# Substitutions in a minibinder against Fe2+ transport system protein A

The target was Fe2+ transport system protein A from Hydrogenophilus thermoluteolus.

Target sequence: MIAVTQTHRSVEPSVEQTTQPLWQLAQGASAILAAIEGSDAERLRLLHLGFLPGRRVRMAHHRANHCVVQVGCSRYALAKAVADRIQVVILAGGNEERQ

Starting minibinder: MSLRELLDRLAREALREGGFDPDVPLEYPELITEDGDELVYIAEAADPNGEEQPYVLIEISPGGITVEAYDENDEERATLRYPV

Computed backbone of the complex, before any changes:
Amino acid sequence: MIAVTQTHRSVEPSVEQTTQPLWQLAQGASAILAAIEGSDAERLRLLHLGFLPGRRVRMAHHRANHCVVQVGCSRYALAKAVADRIQVVILAGGNEERQ
Amino acid sequence: MSLRELLDRLAREALREGGFDPDVPLEYPELITEDGDELVYIAEAADPNGEEQPYVLIEISPGGITVEAYDENDEERATLRYPV
């Protein structure tokens, strides 16, 4: 058995933790980058800009055909199509203050 | 005047209108808005130790140019509109 398949699962309990396209993140909300979909070239480009899985992203502005998001100290203008291919995790509890 | 020089002038005018230092060093992150007939540029304050960390959003569309200055909390401090 090549039961080595246990290697690539994020083992987070699937309960209450969902992924959604970054485009669907409400203005002002934050989420955790989970994955980037698309061709290898598109994914590599976003990774080089700092869109790394596990980093926090905040939706600064949400417009009709583009959005502005913040990753680290930098903001990026993303077309809707680009933001649709970036998956984020919304933590249960919404935008509650964590302390 | 080059495009970059125009964007720089627009950004600094919006910063001044918003009550920010218009001479703050600015960076221009890579543009990733290649869809439709709208172009979006961002100019960000490049002094991480500065007291203020404003940024400017420059949106170019068939209806004109909109230039918006924001503070670091994404609150709008100025909006300038230029017909095209």

All structures and binding changes described here were predicted by computer, not measured at the bench.

## Trial 1: p.Leu31Val and p.Glu72Asp

The p.Leu31Val and p.Glu72Asp variant looked, in prediction, neither better nor worse than the starting design, which remained the incumbent. Both positions lay in binder loops. Leu31 had grazed target Arg45, whereas Val31 made a backbone hydrogen bond to it. Asp72 kept Glu72's backbone hydrogen bond to target Arg75, a bond that need not depend on side-chain length.

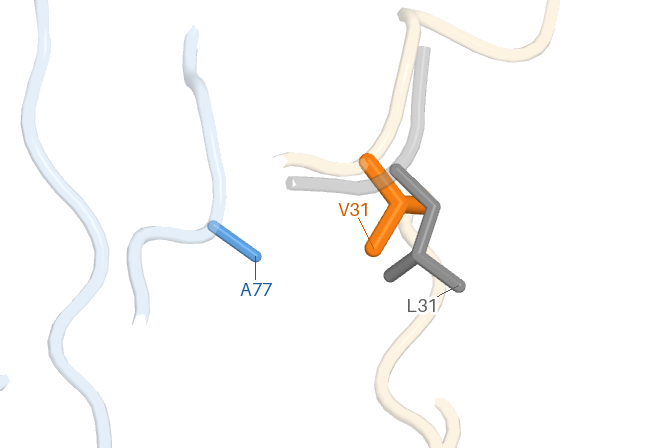
The p.Leu31Val substitution with target Ala77, showing the old side chain in gray, the new one in orange and target residues in blue. These views use one predicted model apiece and draw its polar contacts as dashes; the description keeps to bonds found in a majority of the models.

## Trial 2: p.Leu31Ile and p.Val40Ile

A pass with p.Leu31Ile and p.Val40Ile came out binding-neutral in the model, so the incumbent stayed. Ile31 also made a backbone hydrogen bond to target Arg45. On binder strand 2, Ile40 retained Val40's packing against target His66 but lost Ala77. Binder Ile32 and Leu57 picked up target Phe51 and His61, respectively, while binder Glu59 slipped off His66. These shifts may have cancelled out.

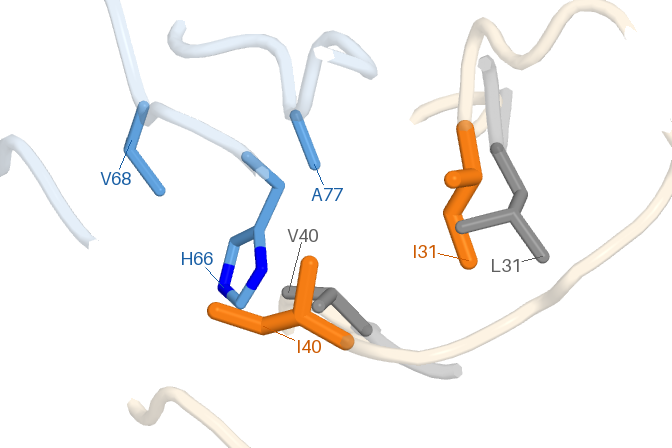
The p.Val40Ile and p.Leu31Ile substitutions with target His66, Val68 and Ala77.

## Trial 3: p.Asp35Arg and p.Tyr55Asn

All told, the p.Asp35Arg and p.Tyr55Asn variant was predicted to bind far more weakly, and was dropped. Binder loop residue Asp35 had only brushed target Ala79 and Ala81. Tyr55, on strand 3, had hydrogen-bonded to target His61 and lain against both His61 and Arg75. Asparagine lacks that reach and broad ring, making it the likelier culprit, but the variant had no reliable pose to check.

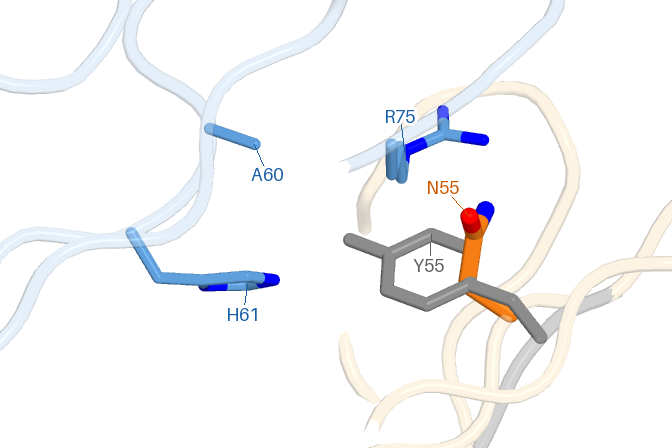
The p.Tyr55Asn substitution, laid onto the incumbent's pose, with target Ala60, His61 and Arg75.

## Trial 4: p.Tyr55Leu and p.Tyr70Gln

Per the calculations, p.Tyr55Leu with p.Tyr70Gln appeared to compromise binding severely, and neither was kept. Binder Tyr70, on strand 4, had packed against target His61 and hydrogen-bonded to Arg63. The pair thus removed both aromatic rings that met His61, which plausibly explained why the model could no longer place the binder with confidence.

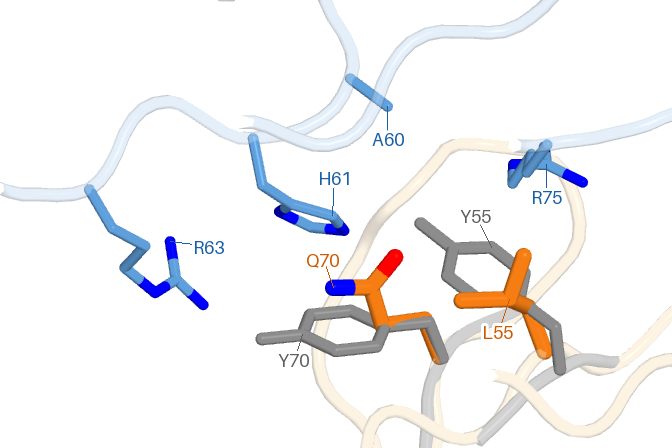
The p.Tyr55Leu and p.Tyr70Gln substitutions, laid onto the incumbent's pose, with target Ala60, His61, Arg63 and Arg75.

## Trial 5: p.Glu30Phe and p.Tyr55Lys

The p.Glu30Phe and p.Tyr55Lys variant looked like a much worse binder than the incumbent in prediction, and was discarded. Phenylalanine could not replace the salt bridge from Glu30, on binder strand 1, to target Arg45. Lysine at 55 would have brought positive charge near target Arg75. Either could have hurt, and the pose was too uncertain to say more.

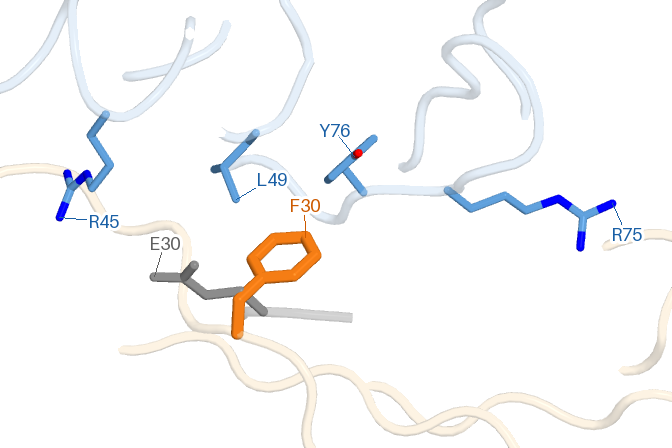
The p.Glu30Phe substitution with target Arg45, Leu49, Arg75 and Tyr76.

## Trial 6: p.Glu34Val and p.Tyr55Met

Pairing p.Glu34Val with p.Tyr55Met seemed to hurt predicted binding badly, leaving the incumbent in place. No dependable pose emerged. Binder loop residue Glu34 had only skimmed target Ala79, so suspicion again fell on position 55. Methionine is long and hydrophobic, but offers neither tyrosine's flat face nor its hydroxyl.

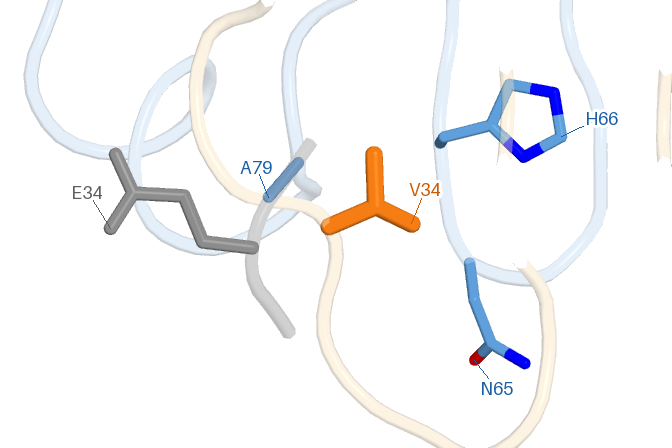
The p.Glu34Val substitution with target Asn65, His66 and Ala79.

## Trial 7: p.Ile32Pro and p.Thr33Val

Overall, the p.Ile32Pro and p.Thr33Val variant was computed to bind about as before, and was not adopted. Binder loop residue Ile32 had nestled against target Leu46, Leu49, Tyr76, Leu78 and Val82, with backbone-to-backbone hydrogen bonds to Ala77 and Ala79. Proline, which lacks a backbone NH, held no lasting contact.

Val33 kept Thr33's packing on target Ala77 and Leu78 and added Ala79. However, binder Glu30 lost its salt bridge, and binder Val40 and Ile42 lost some packing. The contacts did not explain why so much loss cost so little.

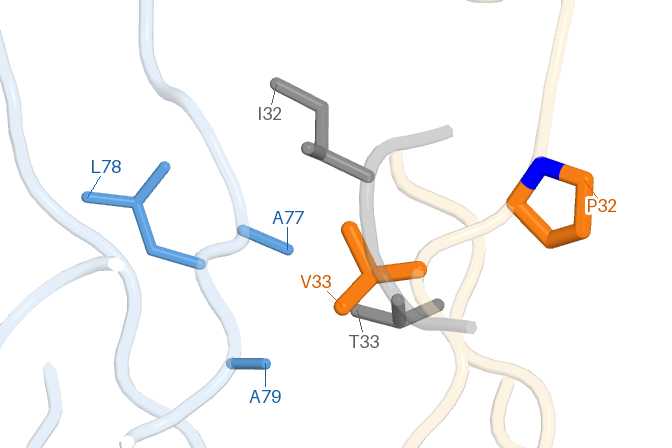
The p.Ile32Pro and p.Thr33Val substitutions with target Ala77, Leu78 and Ala79, the old binder being laid onto the new pose.

## Trial 8: p.Glu34Leu and p.Tyr70Thr

According to the model, p.Glu34Leu with p.Tyr70Thr appeared to compromise binding, and the pair was rejected. Threonine retained a hydroxyl at binder position 70 but was probably too short to cover target His61 or reach Arg63. With no trustworthy pose, a cost from making loop position 34 hydrophobic could not be excluded.

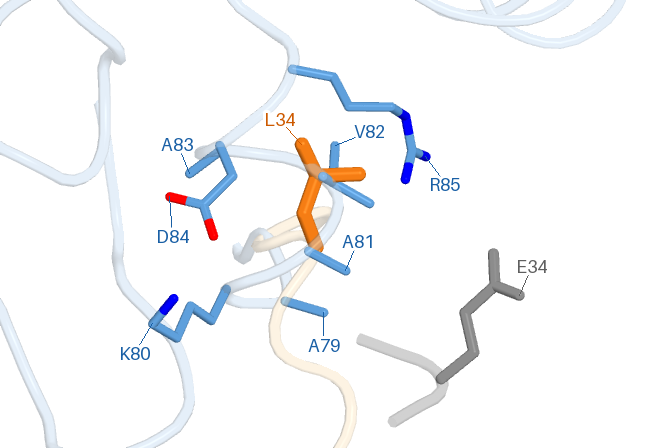
The p.Glu34Leu substitution, laid onto the incumbent's pose, with target Ala79 through Arg85.

## Trial 9: p.Glu27Arg and p.Tyr70Phe

The p.Glu27Arg and p.Tyr70Phe variant looked like a better binder in prediction and became the incumbent. On binder strand 1, Glu27 had made no persistent contact, whereas the longer Arg27 hydrogen-bonded to target Ser74. Phe70 gave up the hydrogen bond to target Arg63 but stayed against His61. Alongside the glutamine and threonine results, this suggested that the ring mattered more than the hydroxyl, although neither substitution could be credited alone.

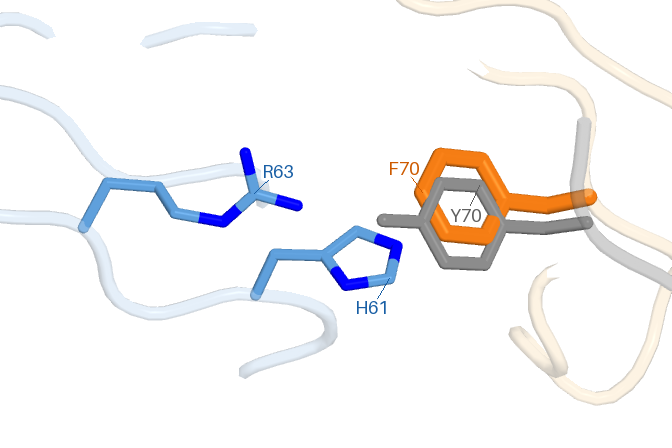
The p.Tyr70Phe substitution with target His61 and Arg63.

## Trial 10: p.Ile42Val and p.Tyr55Ile

A pass with p.Ile42Val and p.Tyr55Ile seemed to hurt modelled binding greatly, and the incumbent stood. Ile42, on binder strand 2, had packed against target Val68, Arg75, Tyr76 and Ala77, a surface that the smaller valine might fill less well. The pose was again unresolved, as with each earlier replacement of binder Tyr55, so the cost of valine itself remained unknown.

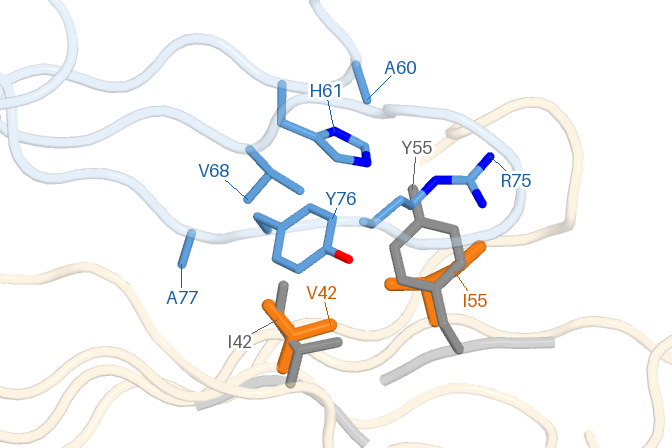
The p.Ile42Val and p.Tyr55Ile substitutions with target Ala60, His61, Val68, Arg75, Tyr76 and Ala77.

## Trial 11: p.Arg27His and p.Glu38Ile

On balance, the p.Arg27His and p.Glu38Ile variant was predicted to bind much like the incumbent, which was retained. The shorter His27 lost the hydrogen bond to target Ser74, and binder Asp74 came off target Ala60. Loop residue Glu38 had only grazed target His66, while Ile38 packed against Asn65, His66 and Ala79, perhaps offsetting those losses.

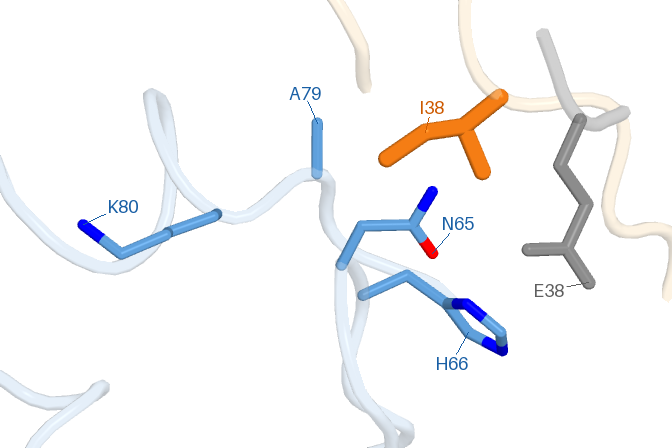
The p.Glu38Ile substitution with target Asn65, His66, Ala79 and Lys80.

## Trial 12: p.Pro29Trp and p.Val40Thr

Per the prediction, p.Pro29Trp with p.Val40Thr appeared to weaken binding, so neither went forward. On binder strand 1, Trp29 kept Pro29's contact with target Tyr76 and added Leu49, while binder Leu31 gained target His66 and Ala77. Thr40, though, scarcely met His66 and Ala77, where valine had packed. Since isoleucine had been tolerated, position 40 may have preferred a nonpolar side chain, but tryptophan's bulk could also have been responsible.

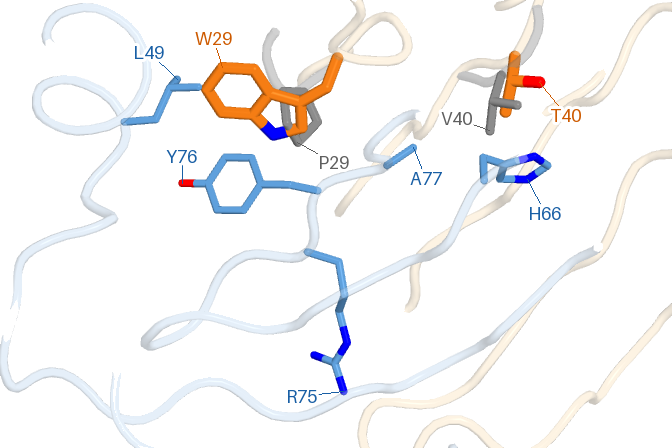
The p.Pro29Trp and p.Val40Thr substitutions with target Leu49, His66, Arg75, Tyr76 and Ala77.

## Trial 13: p.Glu38Phe and p.Glu59Arg

The p.Glu38Phe and p.Glu59Arg variant looked like a worse binder in the model and was set aside. Phe38 gained packing against target Asn65 and His66, and binder Glu30 against target Leu49. On binder strand 3, however, Glu59 had formed a salt bridge with target Arg63 while packing against and hydrogen-bonding to His66. Arg59 kept only a glancing contact with His66, so the charge reversal probably outweighed the added packing.

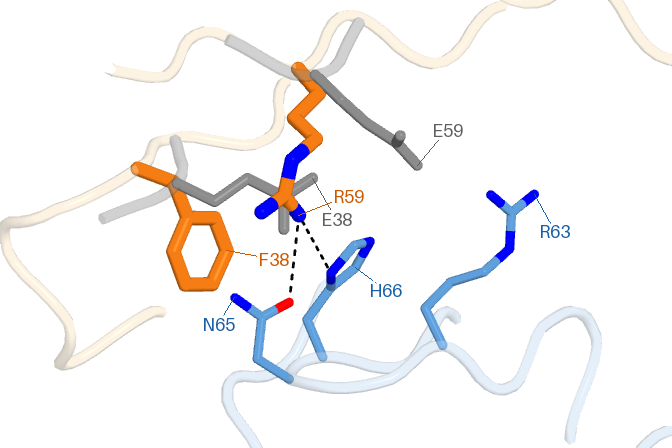
The p.Glu59Arg and p.Glu38Phe substitutions with target Arg63, Asn65 and His66.

## Trial 14: p.Ile32Val and p.Asp74Trp

Combining p.Ile32Val with p.Asp74Trp seemed to hurt predicted binding sharply, and the variant, which had no credible pose, was dropped. Valine shortened the side chain facing target Leu46, Leu49 and Leu78, but even proline had been tolerated at binder position 32. The likelier cause was losing binder loop residue Asp74, which had touched target Ala60 and formed salt bridges with Arg58 and Arg75. Bulky, uncharged tryptophan could not make those bridges.

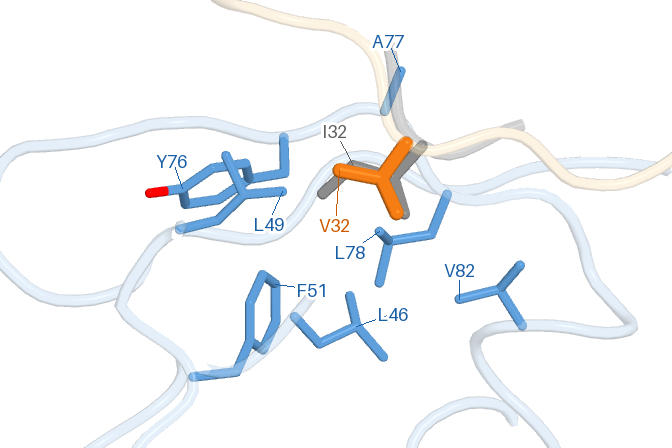
The p.Ile32Val substitution with target Leu46, Leu49, Phe51, Tyr76, Ala77, Leu78 and Val82.

## Trial 15: p.Pro29Asn and p.Leu31Met

All told, the p.Pro29Asn and p.Leu31Met variant was predicted to bind far more strongly, and took over as incumbent. Asn29 gave up packing on target Tyr76 and merely brushed Arg75. Leu31 had been making a backbone hydrogen bond to target Arg45, whereas Met31 lay across His66, Ala77, Leu78 and Ala79. Binder Glu44 gained packing on target Arg75, and binder Val40 lost Ala77.

Flexible, unbranched methionine may have fitted that surface well, and removing proline may have let the backbone adjust. The trial could not separate these effects.

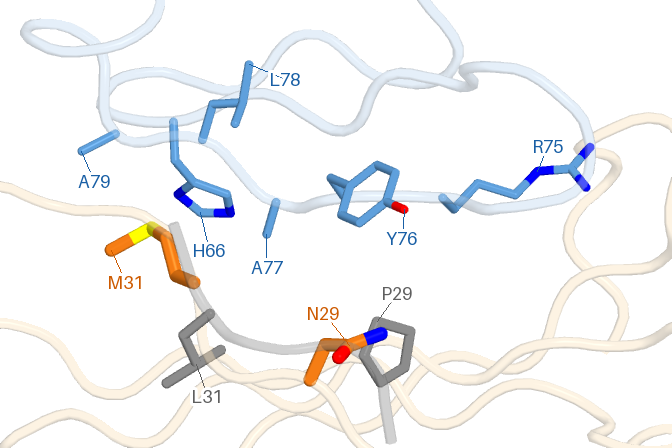
The p.Leu31Met and p.Pro29Asn substitutions with target His66 and Arg75 through Ala79.

## Trial 16: p.Ile32Glu and p.Gln53Met

Per the model, p.Ile32Glu with p.Gln53Met appeared neutral for binding, and the incumbent stayed. Glu32 kept the backbone hydrogen bonds to target Ala77 and Ala79 and the packing on Leu49 and Leu78. It exchanged contacts with Leu46, Tyr76 and Val82 for a salt bridge with Arg45, apparently an even trade. Binder loop position 53 did not engage the target steadily with either side chain.

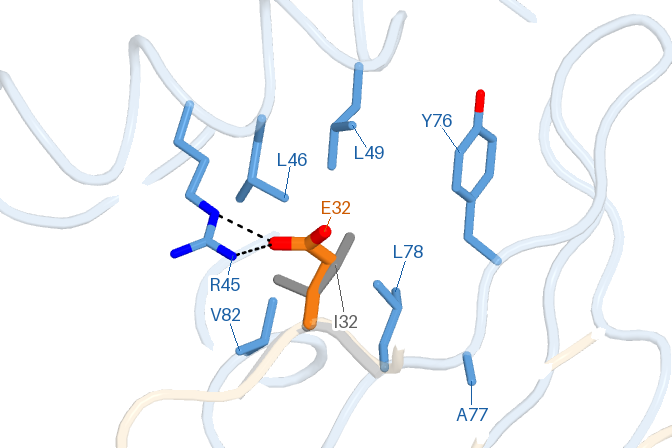
The p.Ile32Glu substitution with target Arg45, Leu46, Leu49, Tyr76, Ala77, Leu78 and Val82.

## Trial 17: p.Glu44Lys and p.Asn73Val

The p.Glu44Lys and p.Asn73Val variant looked like a poorer binder in prediction and was not kept. Glu44, on binder strand 2, had packed against target Ser74 and Arg75 and hydrogen-bonded to the Arg75 backbone. Lys44 lost those contacts and put positive charge beside that arginine, the probable source of the penalty. In the loop, Val73 lost Asn73's faint contact with target Arg58. Binder Thr33 gained a backbone hydrogen bond to target Arg45, evidently not enough to compensate.

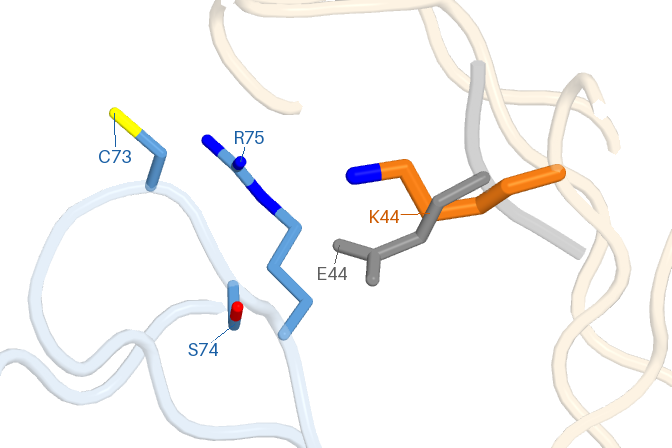
The p.Glu44Lys substitution with target Cys73, Ser74 and Arg75.

## Trial 18: p.Ile32Glu and p.Thr33Gly

A pass with p.Ile32Glu and p.Thr33Gly seemed to help predicted binding, and both were kept. Glu32 repeated its trial 16 contacts and also packed against target Arg45. Gly33, like Thr33 in the incumbent, hardly touched the target. Nearby, binder Asp35 gained packing on target Asn65 and a hydrogen bond to His66. Binder Glu34 lost both an unfavorable approach to target Glu42 and a salt bridge with Arg85.

Because p.Ile32Glu had been neutral with a different partner, glycine may have helped by letting the loop resettle, though it was never tested alone.

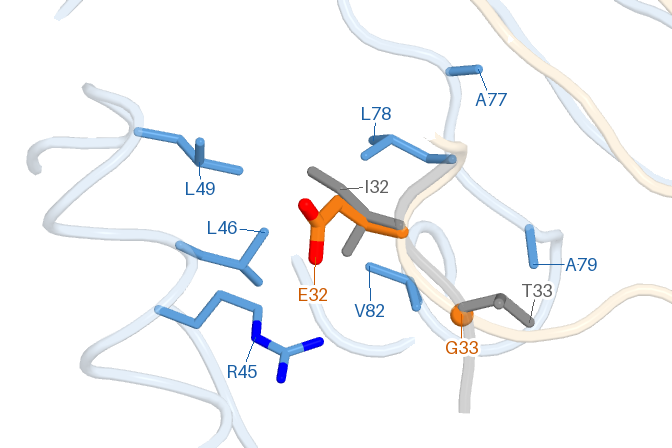
The p.Ile32Glu and p.Thr33Gly substitutions with target Arg45, Leu46, Leu49, Ala77, Leu78, Ala79 and Val82.

## The resulting design and what the predictions favored

The trial 18 variant was the best overall, with a confidently modelled interface and far better predicted binding than the start. It carried p.Glu27Arg, p.Pro29Asn, p.Leu31Met, p.Ile32Glu, p.Thr33Gly and p.Tyr70Phe.

Final sequence: MSLRELLDRLAREALREGGFDPDVPLRYNEMEGEDGDELVYIAEAADPNGEEQPYVLIEISPGGITVEAFDENDEERATLRYPV

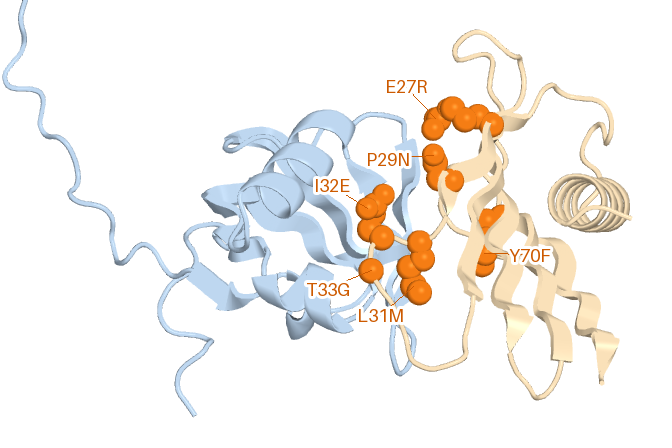
The final complex, with the target in pale blue, the binder in pale orange and side chains that differ from the start as orange spheres.

The predictions favored aromatic rings against target His61: tyrosine at binder position 55 and phenylalanine or tyrosine at 70. They favored nonpolar side chains at binder positions 31, 40, 42 and 57, covering target His66, Val68 and the strand from Arg75 to Ala79. Met31 with Asn29 gave the largest gain. Binder position 32 paired its backbone with that strand and accepted isoleucine or glutamate, the latter doing best beside Gly33.

Acidic binder residues suited the target's arginines: Glu32 at Arg45, Glu59 and Glu68 at Arg63, Glu44 at Arg75, and Asp74 at Arg58 and Arg75. Binder Arg27 added a hydrogen bond to target Ser74.

Since every substitution was tested in a pair, individual preferences remained inferences. With that caveat, the predictions argued against replacing binder Tyr55, losing the ring at 70, putting threonine at 40, placing positive charge at 44 or 59, or trading Asp74 for a bulky uncharged residue.